The target, a TonB C-terminal domain-containing protein from Flammeovirga: MRNLFCIIFILLSFDIHAQEANCISKLDSLTGFQIYEQCDVIASPKSGFNKFYKEIANTVKFSSNIKNFSIDPKIFISLIINEDGSVSSIRVLHGKMNMIANKDDFLDLLNNTLWNPAQCFGKPVKSLKIFPIIVCLK

The starting design, a 75-residue minibinder: MFKKELEKFMKKALEEIKKGKGSKKAFMIQATGLALDLLEEYLQENNLKGLDKEEMFAYADYFHNFFKKELEKDE

Folding the sequences together gives this model.
Amino acid sequence: MRNLFCIIFILLSFDIHAQEANCISKLDSLTGFQIYEQCDVIASPKSGFNKFYKEIANTVKFSSNIKNFSIDPKIFISLIINEDGSVSSIRVLHGKMNMIANKDDFLDLLNNTLWNPAQCFGKPVKSLKIFPIIVCLK
Amino acid sequence: MFKKELEKFMKKALEEIKKGKGSKKAFMIQATGLALDLLEEYLQENNLKGLDKEEMFAYADYFHNFFKKELEKDE
């Protein structure tokens, strides 16, 4: 028992500390929560990533004026995945939401998606999910 | 060598989505998002740092342009 505690203590000093270096959080000033941007286990949609992006791609409709752009328009969306797998704090990180003509349908889709939450140190944590929508104008 | 791993994820995303039907716009959005998350899963499985915001933006642009070129070959 004494030797086991020494071994666990040494492992905690080296291996678990290296694992902890992969978990990075920041204080989100809008919610007051610590939000993890680097996790041991990333959050994933319960339906899977392929179905998640398929539903987004088939739900969104674009404003007619984007066809006048010279480059493919893009928007980057962030959301907080809570410890219970629910979505909150949907934000635009880059671009403008008005390129999406049916933004209420889009936001409803995101709010109703359920996730396996991210994990740090074997526990579910609030995490930041970022994903793109880039429109091929061709 | 890292370029080879990136191409592997892009090809995997194409294979998973070619089963689907839909518009080019829908395909491109689906493929780009899937490729990014397949890369994130690879990094996690290999105990490597995940993507930061700037890397996400850069890889999103890279994947989008790759898929755009691949679809143009079939036209």

The binder's second helix lay along the target's helical residues Phe49, Tyr53 and Ala57, with Lys129 nearby. Its third helix crossed the target's strands at Phe76 and Ile130 to Ile134, reaching the loop residues Asp72 and Cys136. All structures and binding effects here are model predictions, and experiments might show otherwise.

Round 1 tried Glu41Ser+Asn47Gln+His64Tyr. Binder Glu41 had rested on target Phe49, Asn47 had grazed target Asn22, and His64 had hydrogen-bonded to target Asp72 beside Ile134 and Cys136. Affinity was expected to stay about level, so the start remained the running best. Tyr64 kept its predecessor's partners, suggesting that another polar ring could serve there.

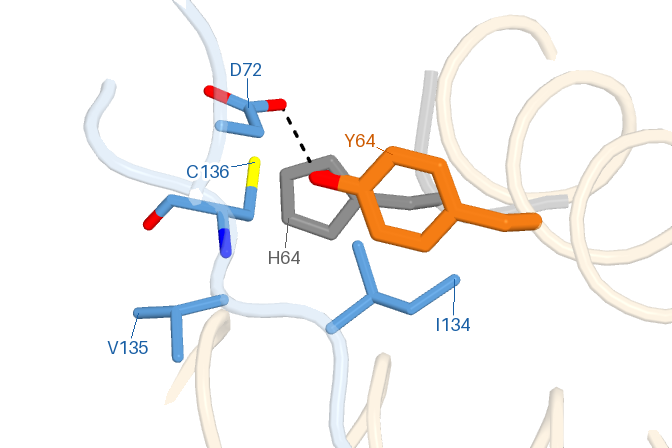
His64Tyr near target Asp72, Ile134 and Cys136, with the old side chain gray, the new one orange and target residues blue. The close-ups each come from a single predicted structure, whose polar contacts are dashed; the text counts only contacts that most of the models share.

Round 2 combined Ile29Val+Gln44Met+Met56Val. Binder Ile29 had touched target Ala57, Phe62 and Ile133; Gln44, target Val41 and the Ile42 backbone; Met56, target Ile130. The predicted effect was neutral. Val29 no longer reached Phe62 and Met44 lost the hydrogen bond to Ile42, but most nonpolar contact survived, which probably sufficed.

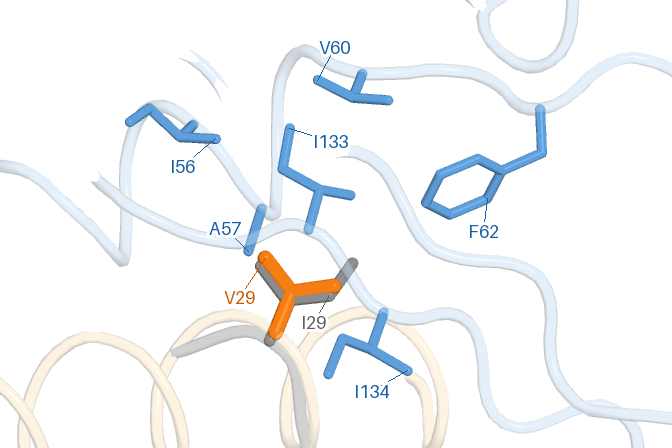
Ile29Val among target Ala57, Phe62 and Ile133.

In round 3 came Gly50Phe+Phe57Asn. The backbone of binder Gly50 had bonded to target Gln38, and Phe57 had leaned on target Phe76. Predicted binding hardly changed. Phe50 kept the backbone bond and added contact with target Cys39 and Ile42, while Asn57 stayed against Phe76 and bonded to target Lys74. Extra contacts alone brought no evident advantage.

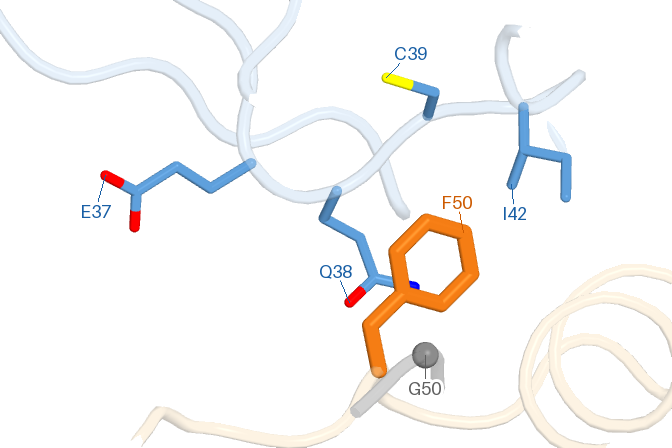
Gly50Phe beside target Gln38, Cys39 and Ile42.

Round 4, Ala26Phe+Gln44Trp, enlarged binder Ala26, which faced target Ala57, and Gln44, which met target Val41 and Ile42. The pair was expected to reduce affinity. Both rings found partners, but binder Leu34 slipped from target Asn50 and Glu41 from target Phe49. Bulk toward the ends of the helix may have disturbed the seating of its middle.

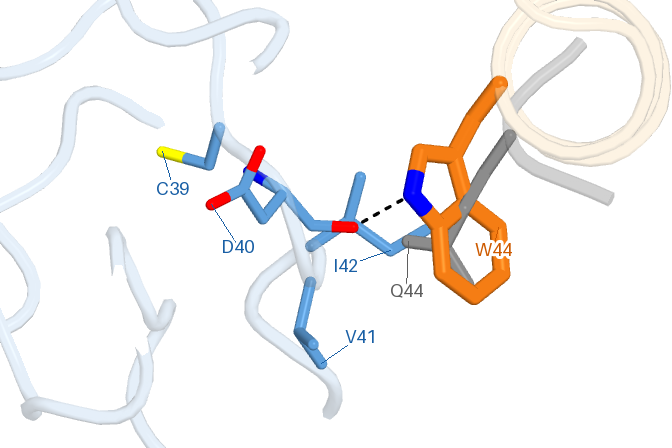
Gln44Trp next to target Asp40, Val41 and Ile42.

Round 5 tested Glu16Phe+Ile29Met+Gln44Arg. Binder Glu16 had only brushed target Asn50, Ile29 had occupied the target's Ala57, Phe62 and Ile133 patch, and Gln44 had bonded to the target's Ile42 backbone. The swaps were predicted to impair binding. Met29 kept the patch, but Arg44 lacked the backbone bond. Phe16 settled against Asn50, possibly crowding binder Gln30, which lost its hydrogen bond there.

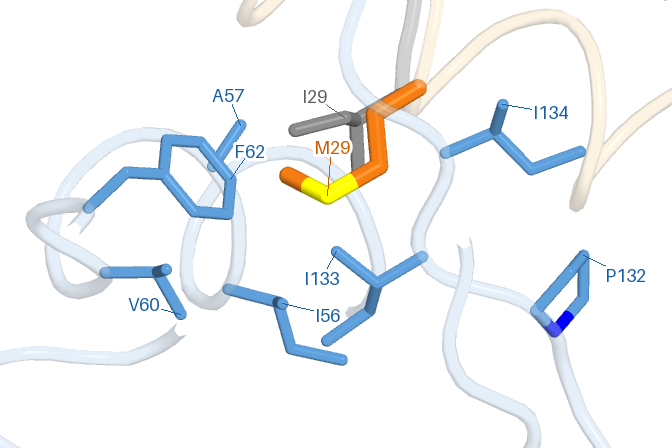
Ile29Met facing target Ala57, Phe62 and Ile133.

Round 6 introduced Lys24Met+Asp37Ser. Binder Lys24 had touched target Cys136, near the like charge of target Lys138. Asp37 had lain against target Phe49, hydrogen-bonded to Tyr53 and formed a salt bridge with Lys129. No clear change in affinity was predicted, and neither swap was kept. Met24 touched Lys138, and Ser37 bonded to both Tyr53 and Lys129. Binder Glu40 took over the salt bridge, perhaps compensating for the lost charge.

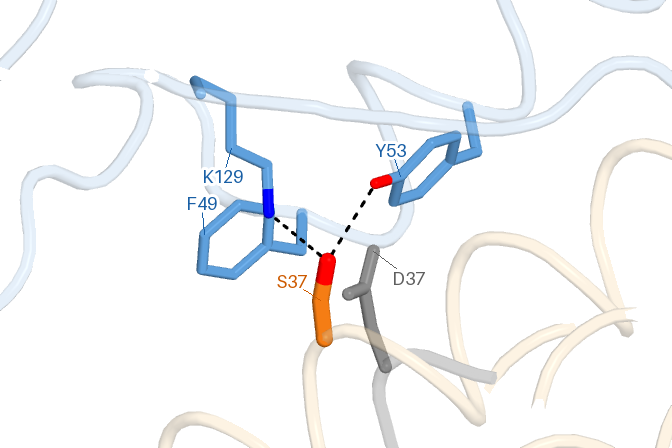
Asp37Ser with target Phe49, Tyr53 and Lys129.

Round 7 paired Leu34Phe+Glu40Pro. Binder Leu34 had sat against target Phe49 and Asn50, whereas Glu40 had scarcely reached target Ile42. The predicted effect was negative. Phe34 retained its neighbors, but binder Glu41 and Gln44 lost their holds on the target. Proline lacks the backbone NH that sustains a helix, so Pro40 may have distorted the following turn.

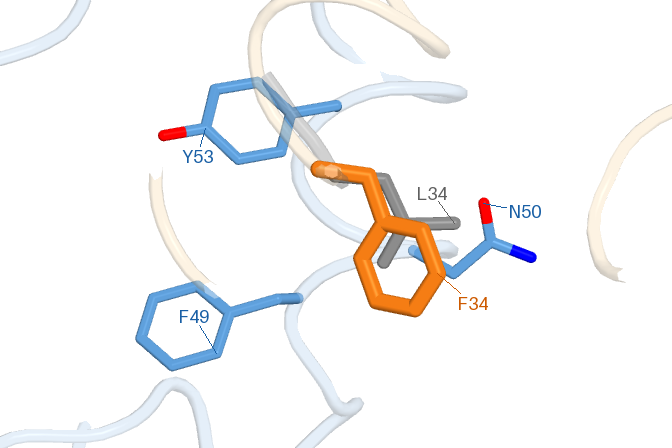
Leu34Phe against target Phe49, Asn50 and Tyr53.

Round 8 made the swaps Leu34Ala+Asp37Asn+Ala60Leu. Binder Leu34 had covered target Phe49 and Asn50, Asp37 had linked target Tyr53 and Lys129, and Ala60 had met target Phe76 and Pro132. This design was expected to be a weaker binder. Leu60 kept the same partners, but Ala34 was almost out of reach and Asn37 made neither polar link. Losses on adjacent helical turns offered a plausible explanation.

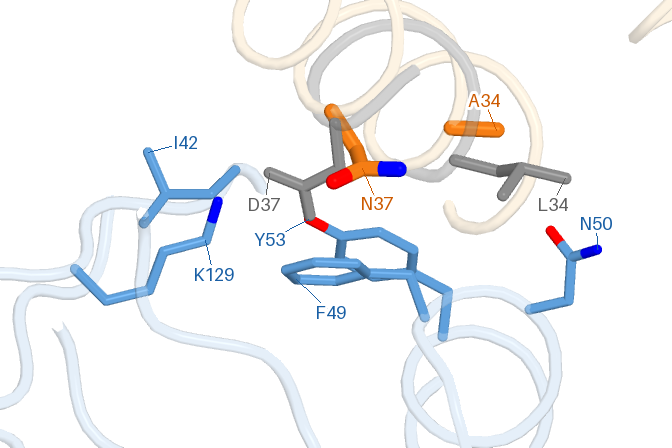
Asp37Asn and Leu34Ala near target Phe49, Asn50, Tyr53 and Lys129.

Round 9 brought Lys24Leu+Asp52Thr+His64Gln. Binder Lys24 had touched target Cys136, Asp52 had skimmed target Gln38, and His64 had engaged target Asp72, Ile134 and Cys136. Binding was predicted to suffer severely. Leu24 still touched the target and Thr52 made no lasting contact, while Gln64 kept only Ile134. Since tyrosine had preserved all the histidine's partners without penalty, losing the ring and its bond to Asp72 was the likeliest cause, though not an isolated one.

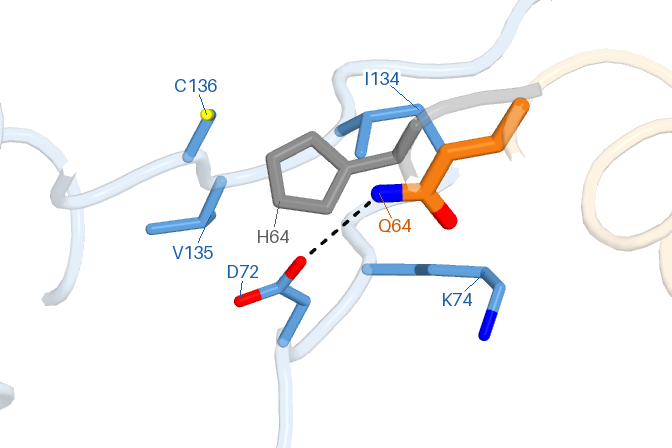
His64Gln beside target Asp72, Ile134 and Cys136.

In round 10, Asp37Leu+Phe57Glu replaced the binder's link to target Tyr53 and Lys129 and the ring resting on target Phe76. Affinity was expected to fall. Glu57 stayed by Phe76 and bonded to target His94, but Leu37 kept only target Phe49. Binder Glu40 again paired with Lys129, so the missing hydrogen bonds at position 37 may have mattered more than the charge.

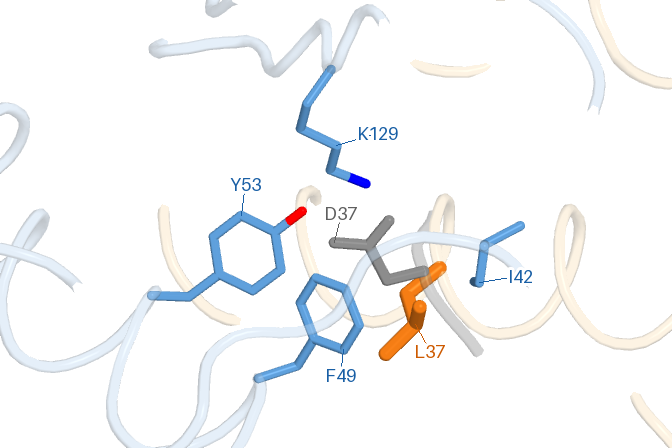
Asp37Leu near target Phe49, Tyr53 and Lys129.

Round 11 applied Gln30Leu+Glu41Thr. Binder Gln30 had hydrogen-bonded to target Asn50 while lying along Tyr53 and Lys54, and Glu41 had touched target Phe49. A weaker binder was predicted. Leu30 retained only Tyr53, and several preceding binder residues lost contact. Thr41 left Phe49, but serine had largely done so without evident cost, pointing tentatively to the lost bond at position 30.

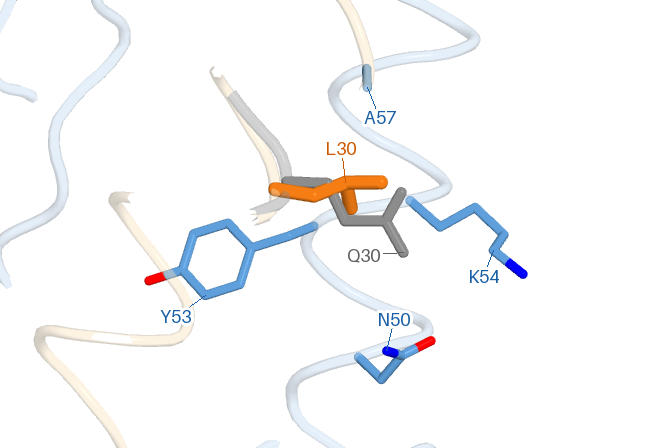
Gln30Leu alongside target Asn50, Tyr53 and Lys54.

Round 12 tried Gly33Phe+Leu36Arg+Glu41Gln. Binder Gly33 had been just within reach of target Tyr53, Leu36 had rested on target Pro132, and Glu41 on target Phe49. The predicted effect was strongly negative. Phe33 pushed in among target Tyr53, Ile56 and Phe131 to Ile133, while Arg36 left Pro132 and approached the positive target Lys129. Gln41 lost Phe49. Crowding and charge repulsion could both have contributed.

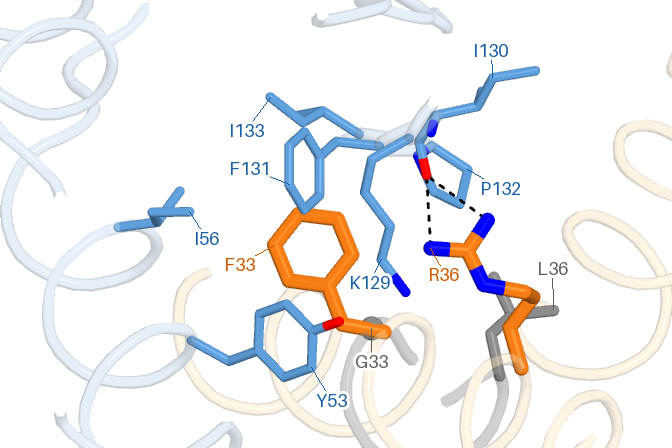
Gly33Phe and Leu36Arg among target Tyr53, Lys129, Phe131 and Pro132.

Round 13, Ala26Lys+Gly33Pro, changed the binder alanine facing target Ala57 and the glycine near target Tyr53. The pair was expected to enhance affinity and became the running best. The binder shifted its pose, with Pro33 fitting against target Tyr53 and Pro132, and Lys26 bonding to target Asn58. Despite its usual cost in a helix, the compact proline may have filled a shallow gap, although neither swap was tested alone.

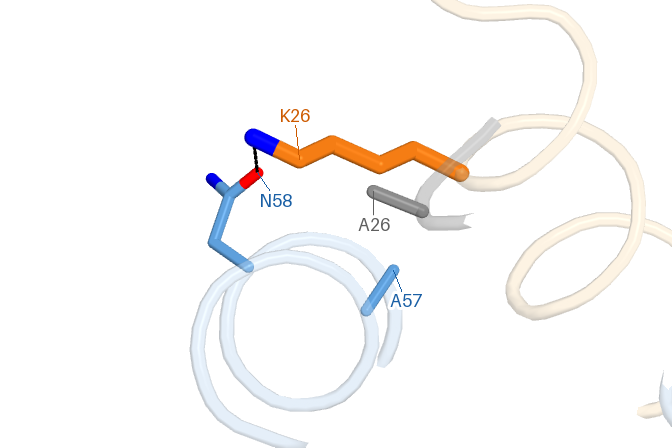
Ala26Lys next to target Ala57 and Asn58.

Round 14 added Gln30His+Leu48Tyr to that design. Binder Gln30 had bonded to target Asn50, and Leu48 had lightly touched the target around Gln19 and Ala21. Predicted affinity was essentially unchanged, and the running best stood. Tyr48 remained peripheral. His30, unlike leucine, bonded to Asn50 and kept target Tyr53 and Lys54, apparently doing the glutamine's job.

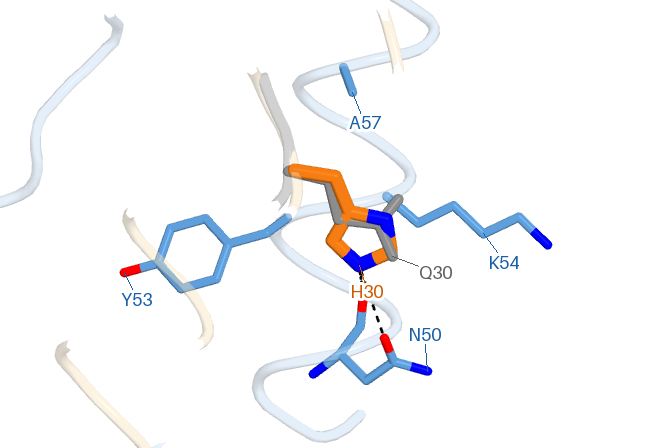
Gln30His with target Asn50, Tyr53 and Lys54.

Round 15 tested Pro33Tyr+Glu40Phe. Binder Pro33 had nestled against target Tyr53 and Pro132, and Glu40 had made only glancing contact with target Ile42. The swaps were predicted to impair binding greatly. The complex could not be modelled reliably, leaving no contacts to interpret. Together with round 12, this suggested too little room for an aromatic ring at position 33.

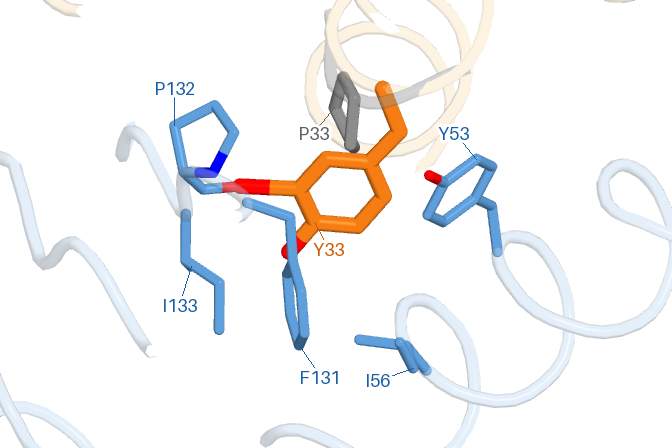
Pro33Tyr amid target Tyr53, Phe131, Pro132 and Ile133.

Round 16 combined Asp37Ser+Phe66Met+Glu72Tyr. Binder Asp37 had linked target Tyr53 and Lys129, Phe66 had touched target Asn3 and Leu4, and Glu72 had barely reached target Lys138. The design was expected to be a stronger binder and became the running best. Ser37 bonded to both partners, with binder Glu40 supplying the salt bridge. Met66 met target Ile7, and Tyr72 lay against target Cys136 and Lys138. Because Asp37Ser had appeared in a neutral round, the new packing may have supplied the gain, but the backgrounds differed.

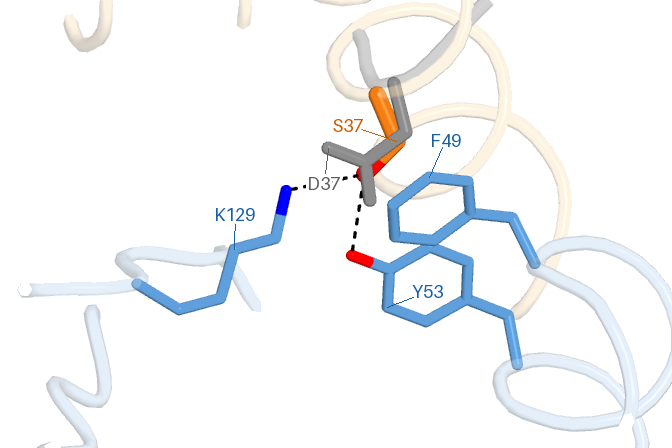
Asp37Ser beside target Phe49, Tyr53 and Lys129.

Round 17 tried Gln44Ala+Asn47Lys on the new running best. Binder Gln44 had touched target Val41 and Ile42, and Asn47 had shared a backbone hydrogen bond with target Ala21. The predicted effect was negligible, and the swaps were dropped. Both replacements made only faint contact, implying that these edge interactions contributed little.

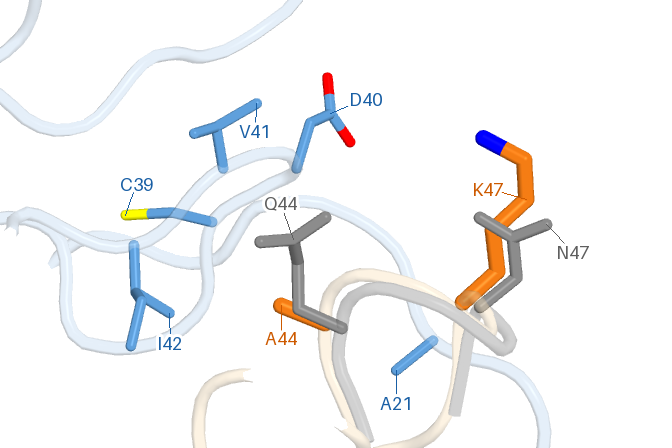
Gln44Ala and Asn47Lys near target Ala21, Val41 and Ile42.

Round 18 paired Gln30His+Lys49Pro. Binder Gln30 had bonded to the side chain and backbone of target Asn50, and Lys49 had held target Gln19 through a backbone bond. Binding was expected to be much the same. His30 reproduced the glutamine's contacts. Pro49 gave up Gln19, which seemed dispensable, though binder Gln44 regained its bond to target Ile42 and may have compensated.

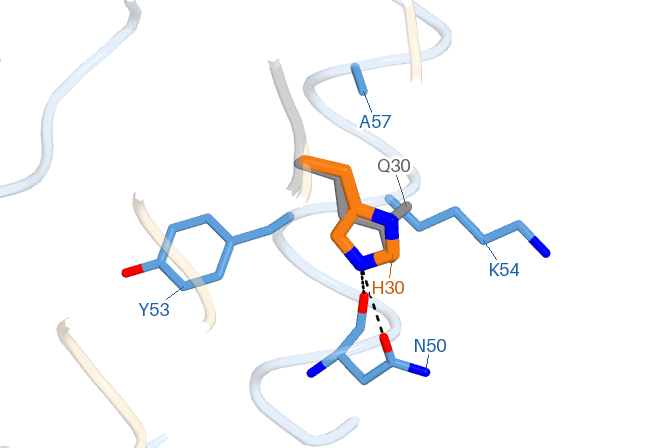
Gln30His against target Asn50, Tyr53 and Lys54.

Round 19 used Gln30His+Lys49Pro+Met56His, altering the binder's contacts with target Asn50, Gln19 and Ile130, respectively. Again no appreciable change in affinity was predicted, and the running best stayed. His30 and Pro49 behaved as before, and His56 still touched Ile130. Although binder Ile29 lost some contacts, comparison with round 18 suggested that position 56 accepted histidine, much as it had valine.

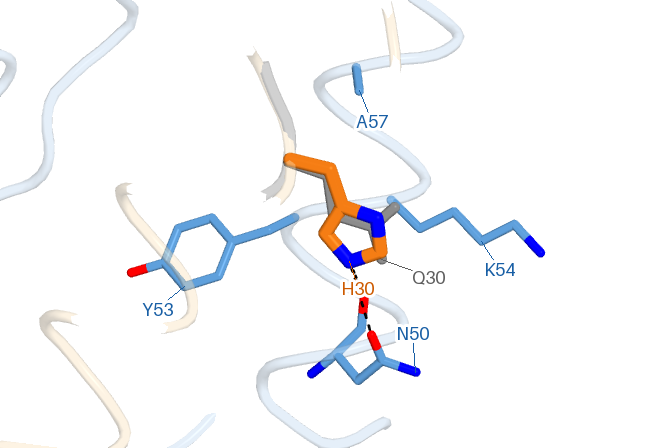
Gln30His near target Asn50, Tyr53 and Ala57.

The best design overall came from round 16. It carried Ala26Lys+Gly33Pro+Asp37Ser+Phe66Met+Glu72Tyr and was predicted to bind better than the start, with a confidently modelled interface.

Its sequence: MFKKELEKFMKKALEEIKKGKGSKKKFMIQATPLALSLLEEYLQENNLKGLDKEEMFAYADYFHNMFKKELYKDE

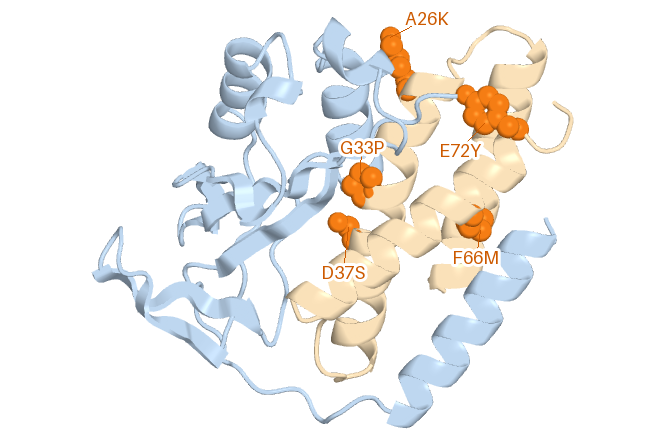
The whole final complex, with the target pale blue, the binder pale orange and side chains that differ from the start as orange spheres.

Against this target, the predictions favored a closely seated second helix. Binder position 33 suited a compact residue, with proline against target Tyr53 and Pro132 in the best design. Around it, the favored side chains were branched and nonpolar: isoleucine or valine at 29 and leucine at 34 and 36. Position 30 called for glutamine or histidine to bond with target Asn50, and position 37 for serine or aspartate to bond with target Tyr53 and Lys129, with binder Glu40 supplying the charge alongside serine.

On the third helix, the predictions favored a polar ring, histidine or tyrosine, at 64 to join target Asp72 to the surface around Ile134 and Cys136. Met66 and Tyr72 accompanied a predicted gain, as did Lys26 on the second helix, without individual proof. Binder positions 47 to 50 and 56 appeared forgiving, and 44 accepted alanine or methionine. The features to avoid, all inferred from combined swaps, were aromatic bulk at 33 above all, a positive charge at 36 near target Lys129, proline at 40, tryptophan or arginine at 44, and replacements that gave up the hydrogen bonds at 30, 37 or 64.